# Mutating a minibinder against an orphan protein from Bacteroidota

Target sequence: MQHLYICLISWGWLAFTHPFFISLTEIRYNENSQKLEIAQKIFWDDLELSMEEYLGTHVDVLNSSNKDQLDEQFQKYLLDHQNIKVNGKEIELSIIGYEIEEEAFWFYLESAQTPFENSIEVENSILIAEHETQQNIVQIYVDGKSPKSLLLRKGHEKEILQF

Starting binder: MTDEQIEKLEELLKRYDEIMAKGDDYFDENEDKIDEEFGSIGDDVLYAIYLSLKSVHKPFEKYFGR

This is the structural model for those sequences.
């Protein structure tokens, strides 16, 4: 009886914990600079796998011997897997920095300068190709408006918000 | 994720947005109470997601000066 119970619990734990993958993106519109300010939290091991698959080459995000190459690899992967439109117009994003803490990379991005009127569209497919259960959570803050959250995932990788 | 799990996550995000709509000062003054609210859901995965949302929100002041 106790042996059977222990085996079932162990098996259930493995099945339960395996499929859960997330990333986090927070976007704020800065009225003074007229830019979107973006922070993204992405687990380093998920990111490394997806970058290797996308780029078709070896990637070592923790111990790169060529930092300039790693920065170019981050730029290509992150910018190819997300897109933002403000007032229906696509805007350019730039990575301005990153750091690693607690098994995750924090990326900091900003947009080209843009006035904001009423809409932001976010497309985010980060990690989705490698993990069908990936959930990309996007939170958007605009001064004077209620914050809004998106849950982007396989089959629903883009959403338009009205403020 | 199953449809049920996605629905629970969407409910969590809606509640988080309601709280954050009250502003950063409200969140900072009530953080322990808010932590307890999300902890009382009784789902370790959902609580971990809440903690991750909080962890991304706080660095904006450090990096962007807000």
């Amino acid at each position: 009886m106790q042996h059977l119970y222990i085996c079932l619990i162990s098996w259930g734990w493995l099945a339960f914990t395996h499929p859960f993958f997330i990333s986090l993106t927070e976007i704020r519109y800065n009225e003074n600079s007229q830019k979107l300010e973006i922070a993204q939290k992405i687990f380093w091991d998920d990111l490394e796998l997806s970058m290797e698959e996308y780029l078709g080459t070896h990637v070592d995000v923790l111990n790169s011997s060529n930092k300039d190459q790693l920065d170019e690899q981050f730029q290509k992967y992150l910018l190819d897997h997300q897109n933002i439109k403000v007032n229906g117009k696509e805007i350019e994003l730039s990575i301005i920095g990153y750091e690693i803490e607690e098994e995750a990379f924090w990326f900091y991005l900003e947009s080209a300068q843009t006035p904001f009127e009423n809409s932001i569209e976010v497309e985010n497919s980060i990690l989705i190709a490698e993990h069908e259960t990936q959930q990309n959570i996007v939170q958007i803050y605009v001064d004077g408006k209620s914050p809004k959250s998106l849950l982007l995932r396989k089959g629903h990788e883009k959403e338009i918000l009205q403020f | 994720m199953t449809d049920e799990q996605i629905e629970k996550l969407e409910e969590l995000l809606k509640r988080y947005d309601e709280i954050m709509a009250k502003g950063d000062d409200y969140f900072d003054e009530n953080e322990d109470k808010i932590d307890e609210e999300f902890g009382s859901i009784g789902d370790d995965v959902l609580y971990a997601i809440y903690l991750s949302l909080k962890s991304v929100h706080k660095p904006f002041e450090k990096y962007f000066g807000r």

Every structure and outcome here was computed, and none was measured.

## 1. Positions 21 and 52

We began with alanine 21 to glutamate and serine 52 to glutamine, which gave a predicted binder as effective as our template, the starting design. Glu21 still touched target Pro147 and added a hydrogen bond to Ser146. Where serine had only grazed the target, Gln52 rested against its Ile22 and Leu24 and hydrogen-bonded to Lys41. These additions brought no net gain, so the template stayed.

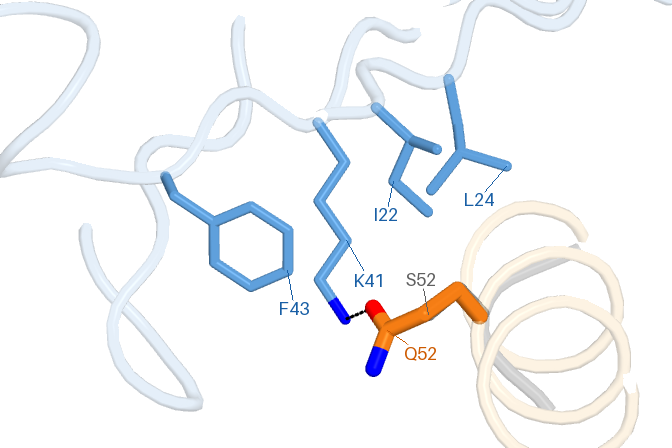
Serine 52 to glutamine near target Ile22, Leu24 and Lys41, with the old side chain gray, the new one orange and target residues blue. In every panel, a dashed line is a polar contact in that particular model; the discussion ignores those that don't recur across predictions.

## 2. Position 13

Next came leucine 13 to tyrosine, and its predicted effect was very unfavorable. Both side chains met target Ile137 and Ser149, but further along the first helix, binder Met20 lost touch with target Tyr141. Perhaps the bulky ring kept that helix from settling.

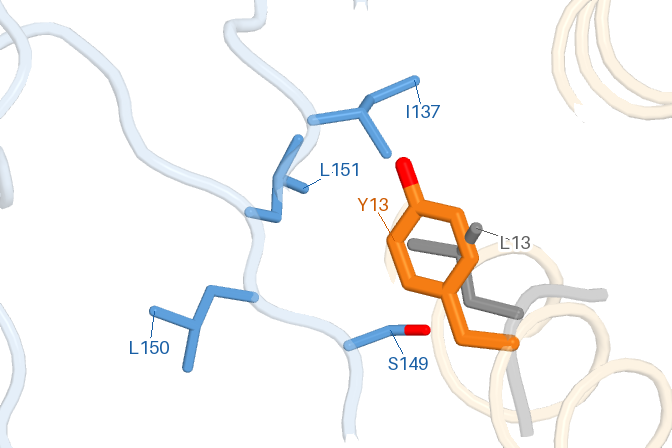
Leucine 13 to tyrosine beside target Ile137 and Ser149.

## 3. Positions 5 and 52

Glutamine 5 to tryptophan, applied with serine 52 to tryptophan, yielded a far looser predicted binder. Neither original residue had engaged the target much, and this candidate could not be placed reliably. Crowding was plausible, though we could not single out either ring.

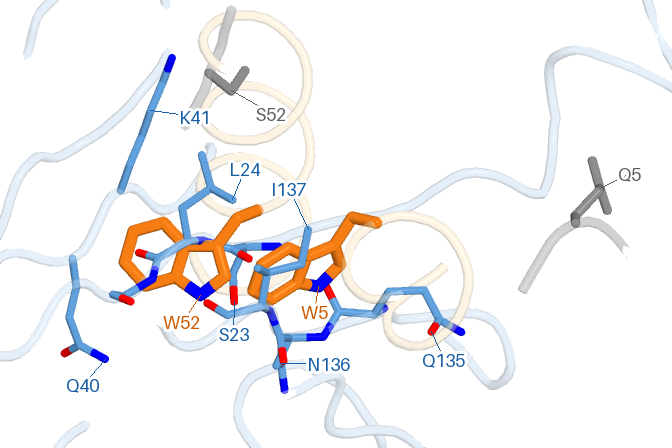
Serine 52 to tryptophan and glutamine 5 to tryptophan, laid onto the template's pose near target Leu24, Lys41 and Gln135.

## 4. Positions 9 and 52

The candidate bearing leucine 9 to phenylalanine and serine 52 to aspartate was predicted to stick far worse than the template. Phe9 kept target Leu151 but traded Ile137 for Gln135. Asp52 formed a salt bridge with target Lys41, yet also set a charge against its nonpolar Leu24. Either change could have been costly.

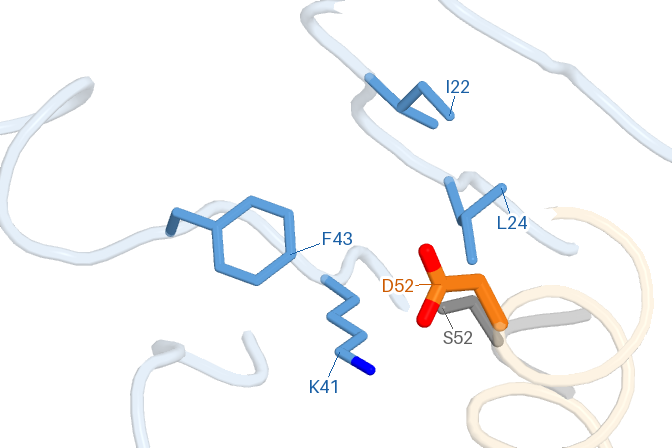
Serine 52 to aspartate near target Leu24 and Lys41.

## 5. Position 53

Leucine 53 to methionine made an equally effective binder in the prediction. Methionine kept target Gln139 but let go of Leu24, while binder Met1 lost target Gln135. Another nonpolar side chain of similar size was apparently acceptable, but we kept leucine.

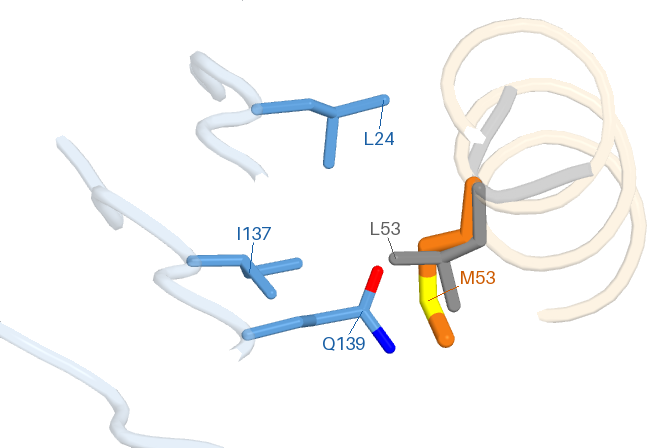
Leucine 53 to methionine near target Leu24 and Gln139.

## 6. Positions 17 and 62

For aspartate 17 to histidine with lysine 62 to arginine, the computed effect was unfavorable. Asp17 had hydrogen-bonded to the side chain and backbone of target Ser149. Histidine reached target Pro147 but gave up the backbone bond. Arg62 preserved the salt bridge to target Glu99, making position 17 the likelier, though unproven, cause.

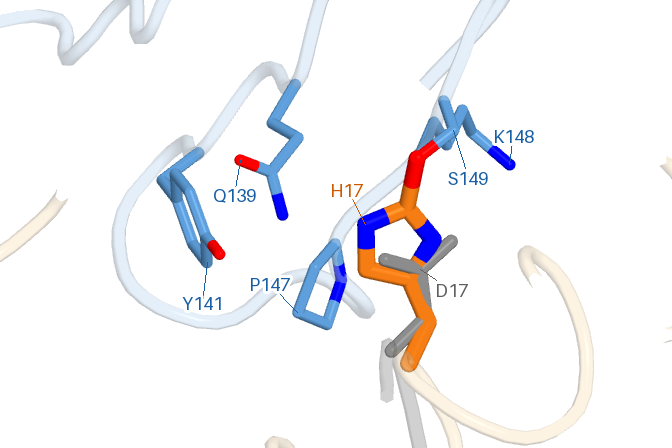
Aspartate 17 to histidine beside target Pro147, Lys148 and Ser149.

## 7. Positions 6 and 53

Isoleucine 6 to leucine with leucine 53 to histidine loosened predicted binding. Leu6 made firmer contact with target Leu151, and His53 added Ile137 to Leu24 and Gln139, although binder Leu13 lost target Ser149. Touching more was not enough, possibly because a polar ring suited those nonpolar neighbors poorly.

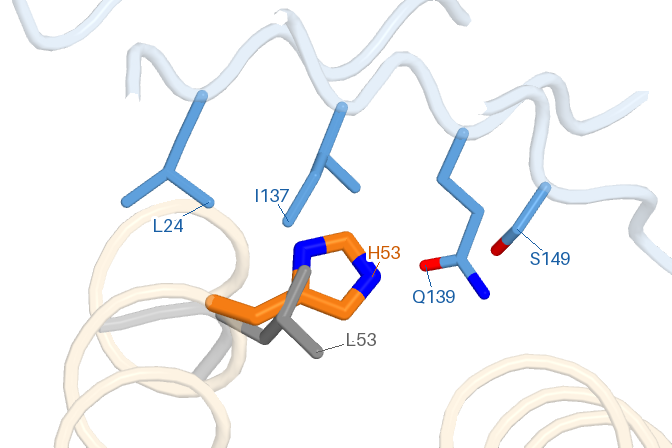
Leucine 53 to histidine among target Leu24, Ile137 and Gln139.

## 8. Positions 36 and 63

With glutamate 36 to alanine and tyrosine 63 to arginine, the binder was predicted to stick better, and it became the template. Position 36, on the second helix, made no lasting target contact either way. Like tyrosine, Arg63 hydrogen-bonded to the backbone of target Ile96 and lay against Tyr108, but it no longer packed against Ile96. The contacts did not explain the gain. Both mutations made the acidic binder less negative, which might have suited a target rich in acidic residues.

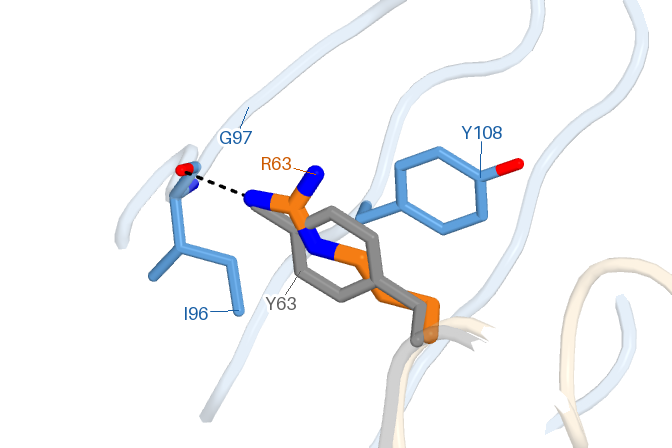
Tyrosine 63 to arginine beside target Ile96 and Tyr108.

## 9. Position 57

On this new template, histidine 57 to glutamine was an equally good predicted binder. Histidine's hydrogen bonds to target Glu26 and Arg28 disappeared, as did binder Leu13's contact with target Ser149. Those bonds seemed dispensable, perhaps because water could replace them. The template kept histidine.

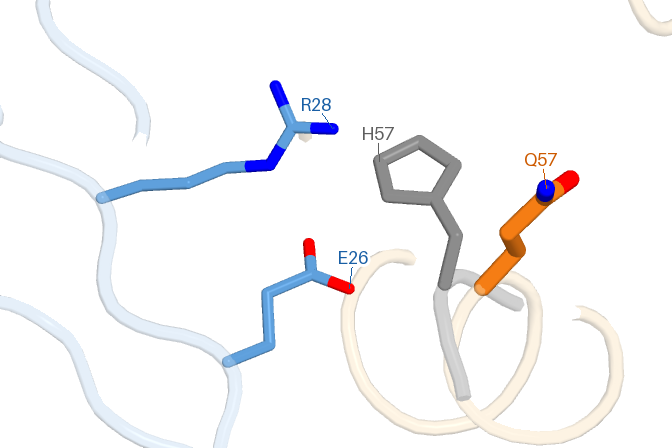
Histidine 57 to glutamine near target Glu26 and Arg28.

## 10. Position 52

We then saw serine 52 to glutamine by itself, and its predicted effect was favorable. The longer side chain again reached target Ile22 and Leu24, with its amide hydrogen-bonding to Lys41, so it probably filled space that serine had left open. The first candidate's tie might have reflected Glu21 or the different template. Gln52 was carried forward.

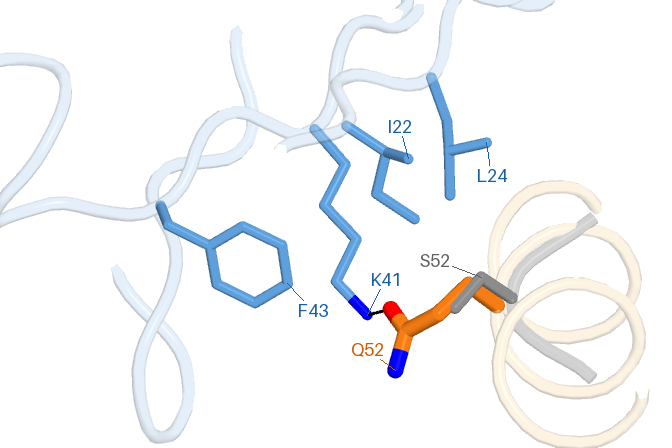
Serine 52 to glutamine against target Ile22, Leu24 and Lys41.

## 11. Positions 52 and 61

Glutamine 52 to asparagine, applied with glutamate 61 to arginine, yielded a tighter predicted binder and our next template. The shorter amide kept the same partners, and position 61 had no steady target contact before or after.

Elsewhere, binder Asp17 gained a hydrogen bond to target Gln139 but lost packing against Ser149. Binder Leu53 swapped target Ile137 for Gln139. At target Trp106, a backbone hydrogen bond involving binder Ser55 appeared, while contact with binder Val56 vanished. A subtle reseating or the charge reversal could have helped, and we could not separate them.

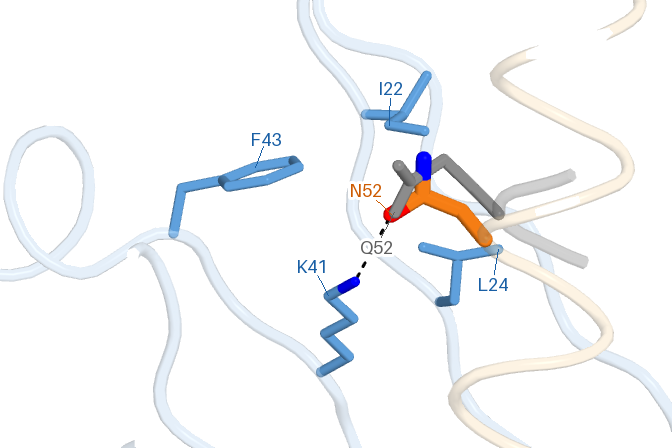
Glutamine 52 to asparagine beside target Ile22, Leu24 and Lys41.

## 12. Positions 13 and 53

The candidate carrying leucine 13 to methionine and leucine 53 to serine was expected to stick far worse. Met13 retained target Ile137 and Ser149 and added Leu150, whereas Ser53 scarcely reached leucine's partners, Leu24 and Gln139. A gap at position 53 was the natural suspect, although methionine could have contributed.

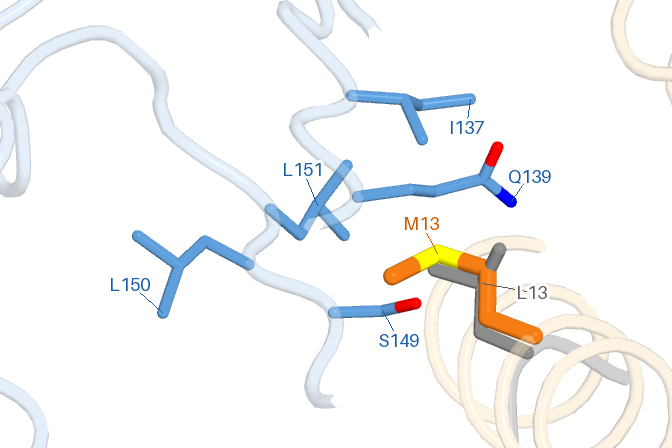
Leucine 13 to methionine near target Ile137, Ser149 and Leu150.

## 13. Position 64

Phenylalanine 64 to leucine was a far weaker predicted binder. The ring had covered target Glu37, Ile38, Ile96 and Tyr108, and leucine reached only Glu37. Binder Arg63 exchanged its hydrogen bond to the target's Ile96 backbone for a salt bridge with Glu99, and contacts shifted around binder positions 55 to 57. Being nonpolar was apparently insufficient here without the ring's breadth.

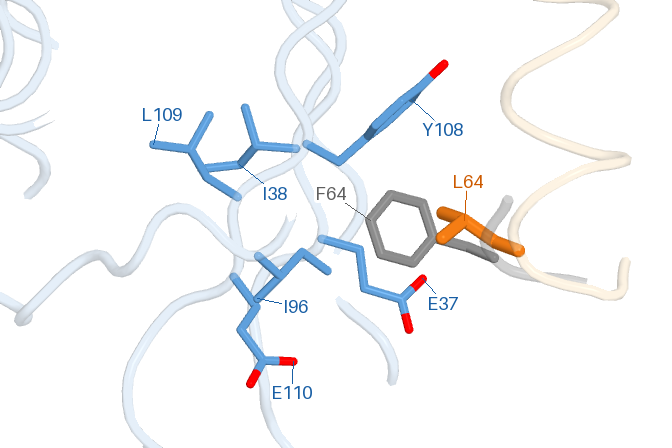
Phenylalanine 64 to leucine among target Glu37, Ile38, Ile96 and Tyr108.

## 14. Positions 10 and 60

Glutamate 10 to threonine with phenylalanine 60 to glutamate had an unfavorable predicted effect. Position 10 only brushed target Leu151 in either form. Phe60, however, had spanned target Glu26, Arg28, Glu37, Ile38 and Ala39, and glutamate held none of them. Binder Arg63 also lost its bond to target Ile96, while binder His57 picked up target Tyr141. Replacing a broad ring with a negative charge near target glutamates probably did most of the harm.

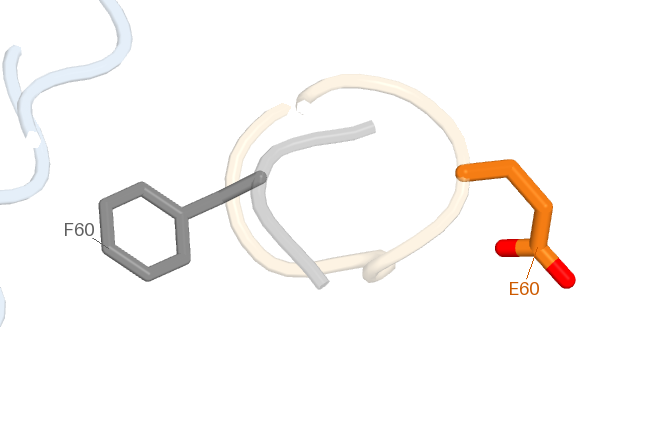
Phenylalanine 60 to glutamate, with the old binder laid onto the new pose and no target residue close enough to draw.

## 15. Position 48

Alanine 48 to isoleucine, on the third helix, yielded a much looser predicted binder. Alanine had made no steady target contact, yet the mutated binder had no dependable placement. Lost contacts could not explain this, but the larger side chain may have crowded the interface or the binder's own fold.

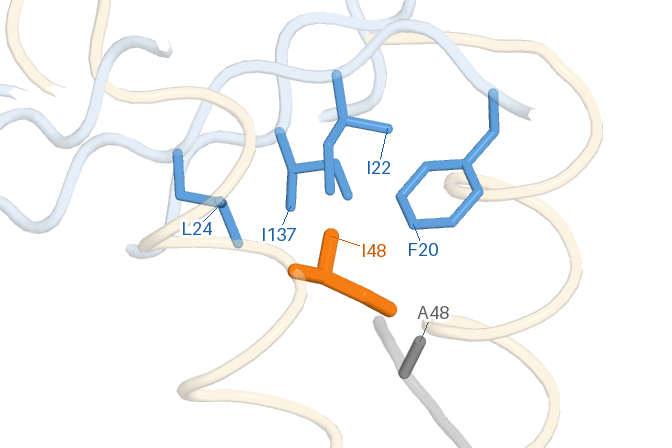
Alanine 48 to isoleucine, laid onto the template's pose near target Phe20, Ile22, Leu24 and Ile137.

## 16. Position 63

The binder bearing arginine 63 to phenylalanine was predicted to stick about as well as the template. The ring lay against target Ile96 and Tyr108 without arginine's hydrogen bond to the Ile96 backbone. This suggested that neither that bond nor a positive charge was essential here. Arginine stayed.

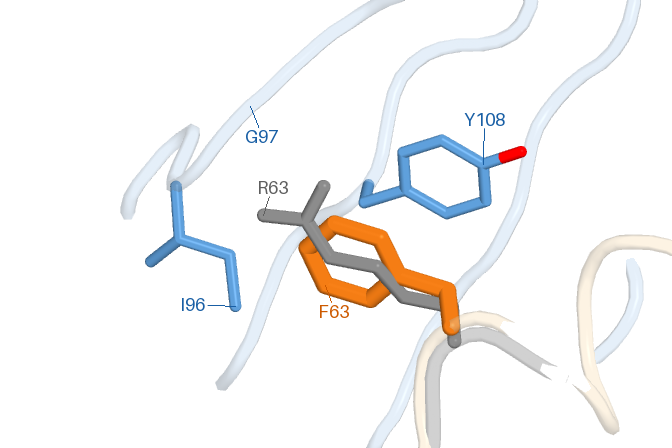
Arginine 63 to phenylalanine beside target Ile96 and Tyr108.

## 17. Positions 48 and 53

Alanine 48 to tyrosine with leucine 53 to lysine made a far weaker predicted binder. It adopted a different pose, in which neither new residue held the target, and leucine's contacts with target Leu24 and Gln139 were gone. Bulk at 48, charge at 53, or both could have displaced it.

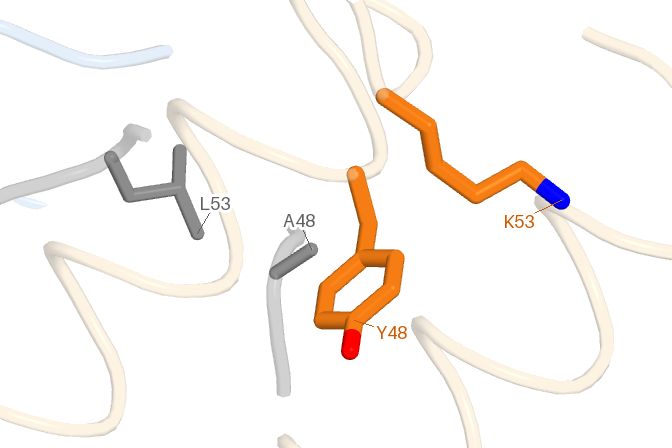
Leucine 53 to lysine and alanine 48 to tyrosine, with the old binder laid onto the new pose and no target residue close enough to draw.

## 18. Position 66

For arginine 66 to histidine, at the binder's tail, the predicted effect was neutral. Arginine had sat against target Arg28, bringing positive charges together. Histidine kept the contact and hydrogen-bonded to target Arg28 and Glu37. The chemistry looked better, but a flexible terminus may have counted for little, and the template stood.

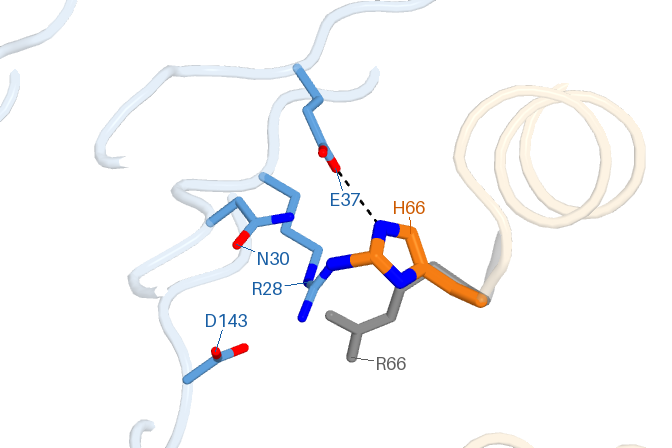
Arginine 66 to histidine near target Arg28 and Glu37.

## What the predictions favored

The best design was candidate 11, with a confidently modelled interface and far better predicted binding than the start. It carried glutamate 36 to alanine, serine 52 to asparagine, glutamate 61 to arginine and tyrosine 63 to arginine.

Final binder: MTDEQIEKLEELLKRYDEIMAKGDDYFDENEDKIDAEFGSIGDDVLYAIYLNLKSVHKPFRKRFGR

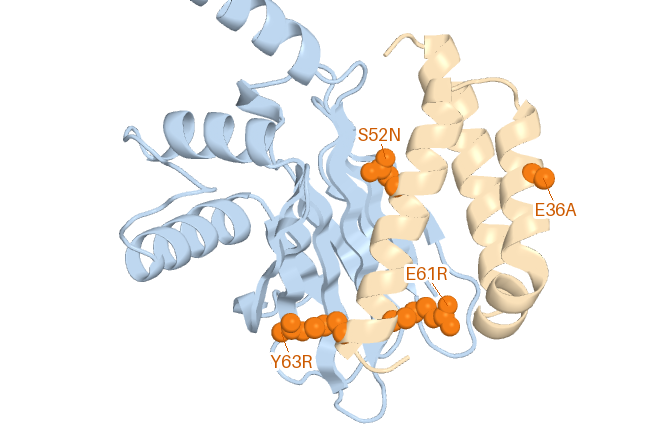
The final complex, with the target pale blue, the binder pale orange and side chains that differ from the start as orange spheres.

So what did this target want? The predictions favored two helices lying against its strands. On the third helix, they favored a broad ring at binder Phe64, over target Ile38, Ile96 and Tyr108, and probably another at Phe60. Position 53 suited leucine or methionine, and position 52 a neutral amide reaching target Ile22, Leu24 and Lys41. On the first helix, they favored keeping Leu13 against target Ile137 and, less certainly, Leu9 against target Leu151 and Asp17 bonded to target Ser149.

Binder positions 57, 63 and 66 tolerated the single substitutions tried on the later templates. Removing negative charge at 36 and 61 accompanied predicted gains, but was never tested alone.

The predictions argued against extra bulk at 48, tyrosine at 13 and leucine at 64. With the caution that paired mutations required, they also discouraged polar or charged residues at 53, tryptophan or aspartate at 52, and glutamate at 60.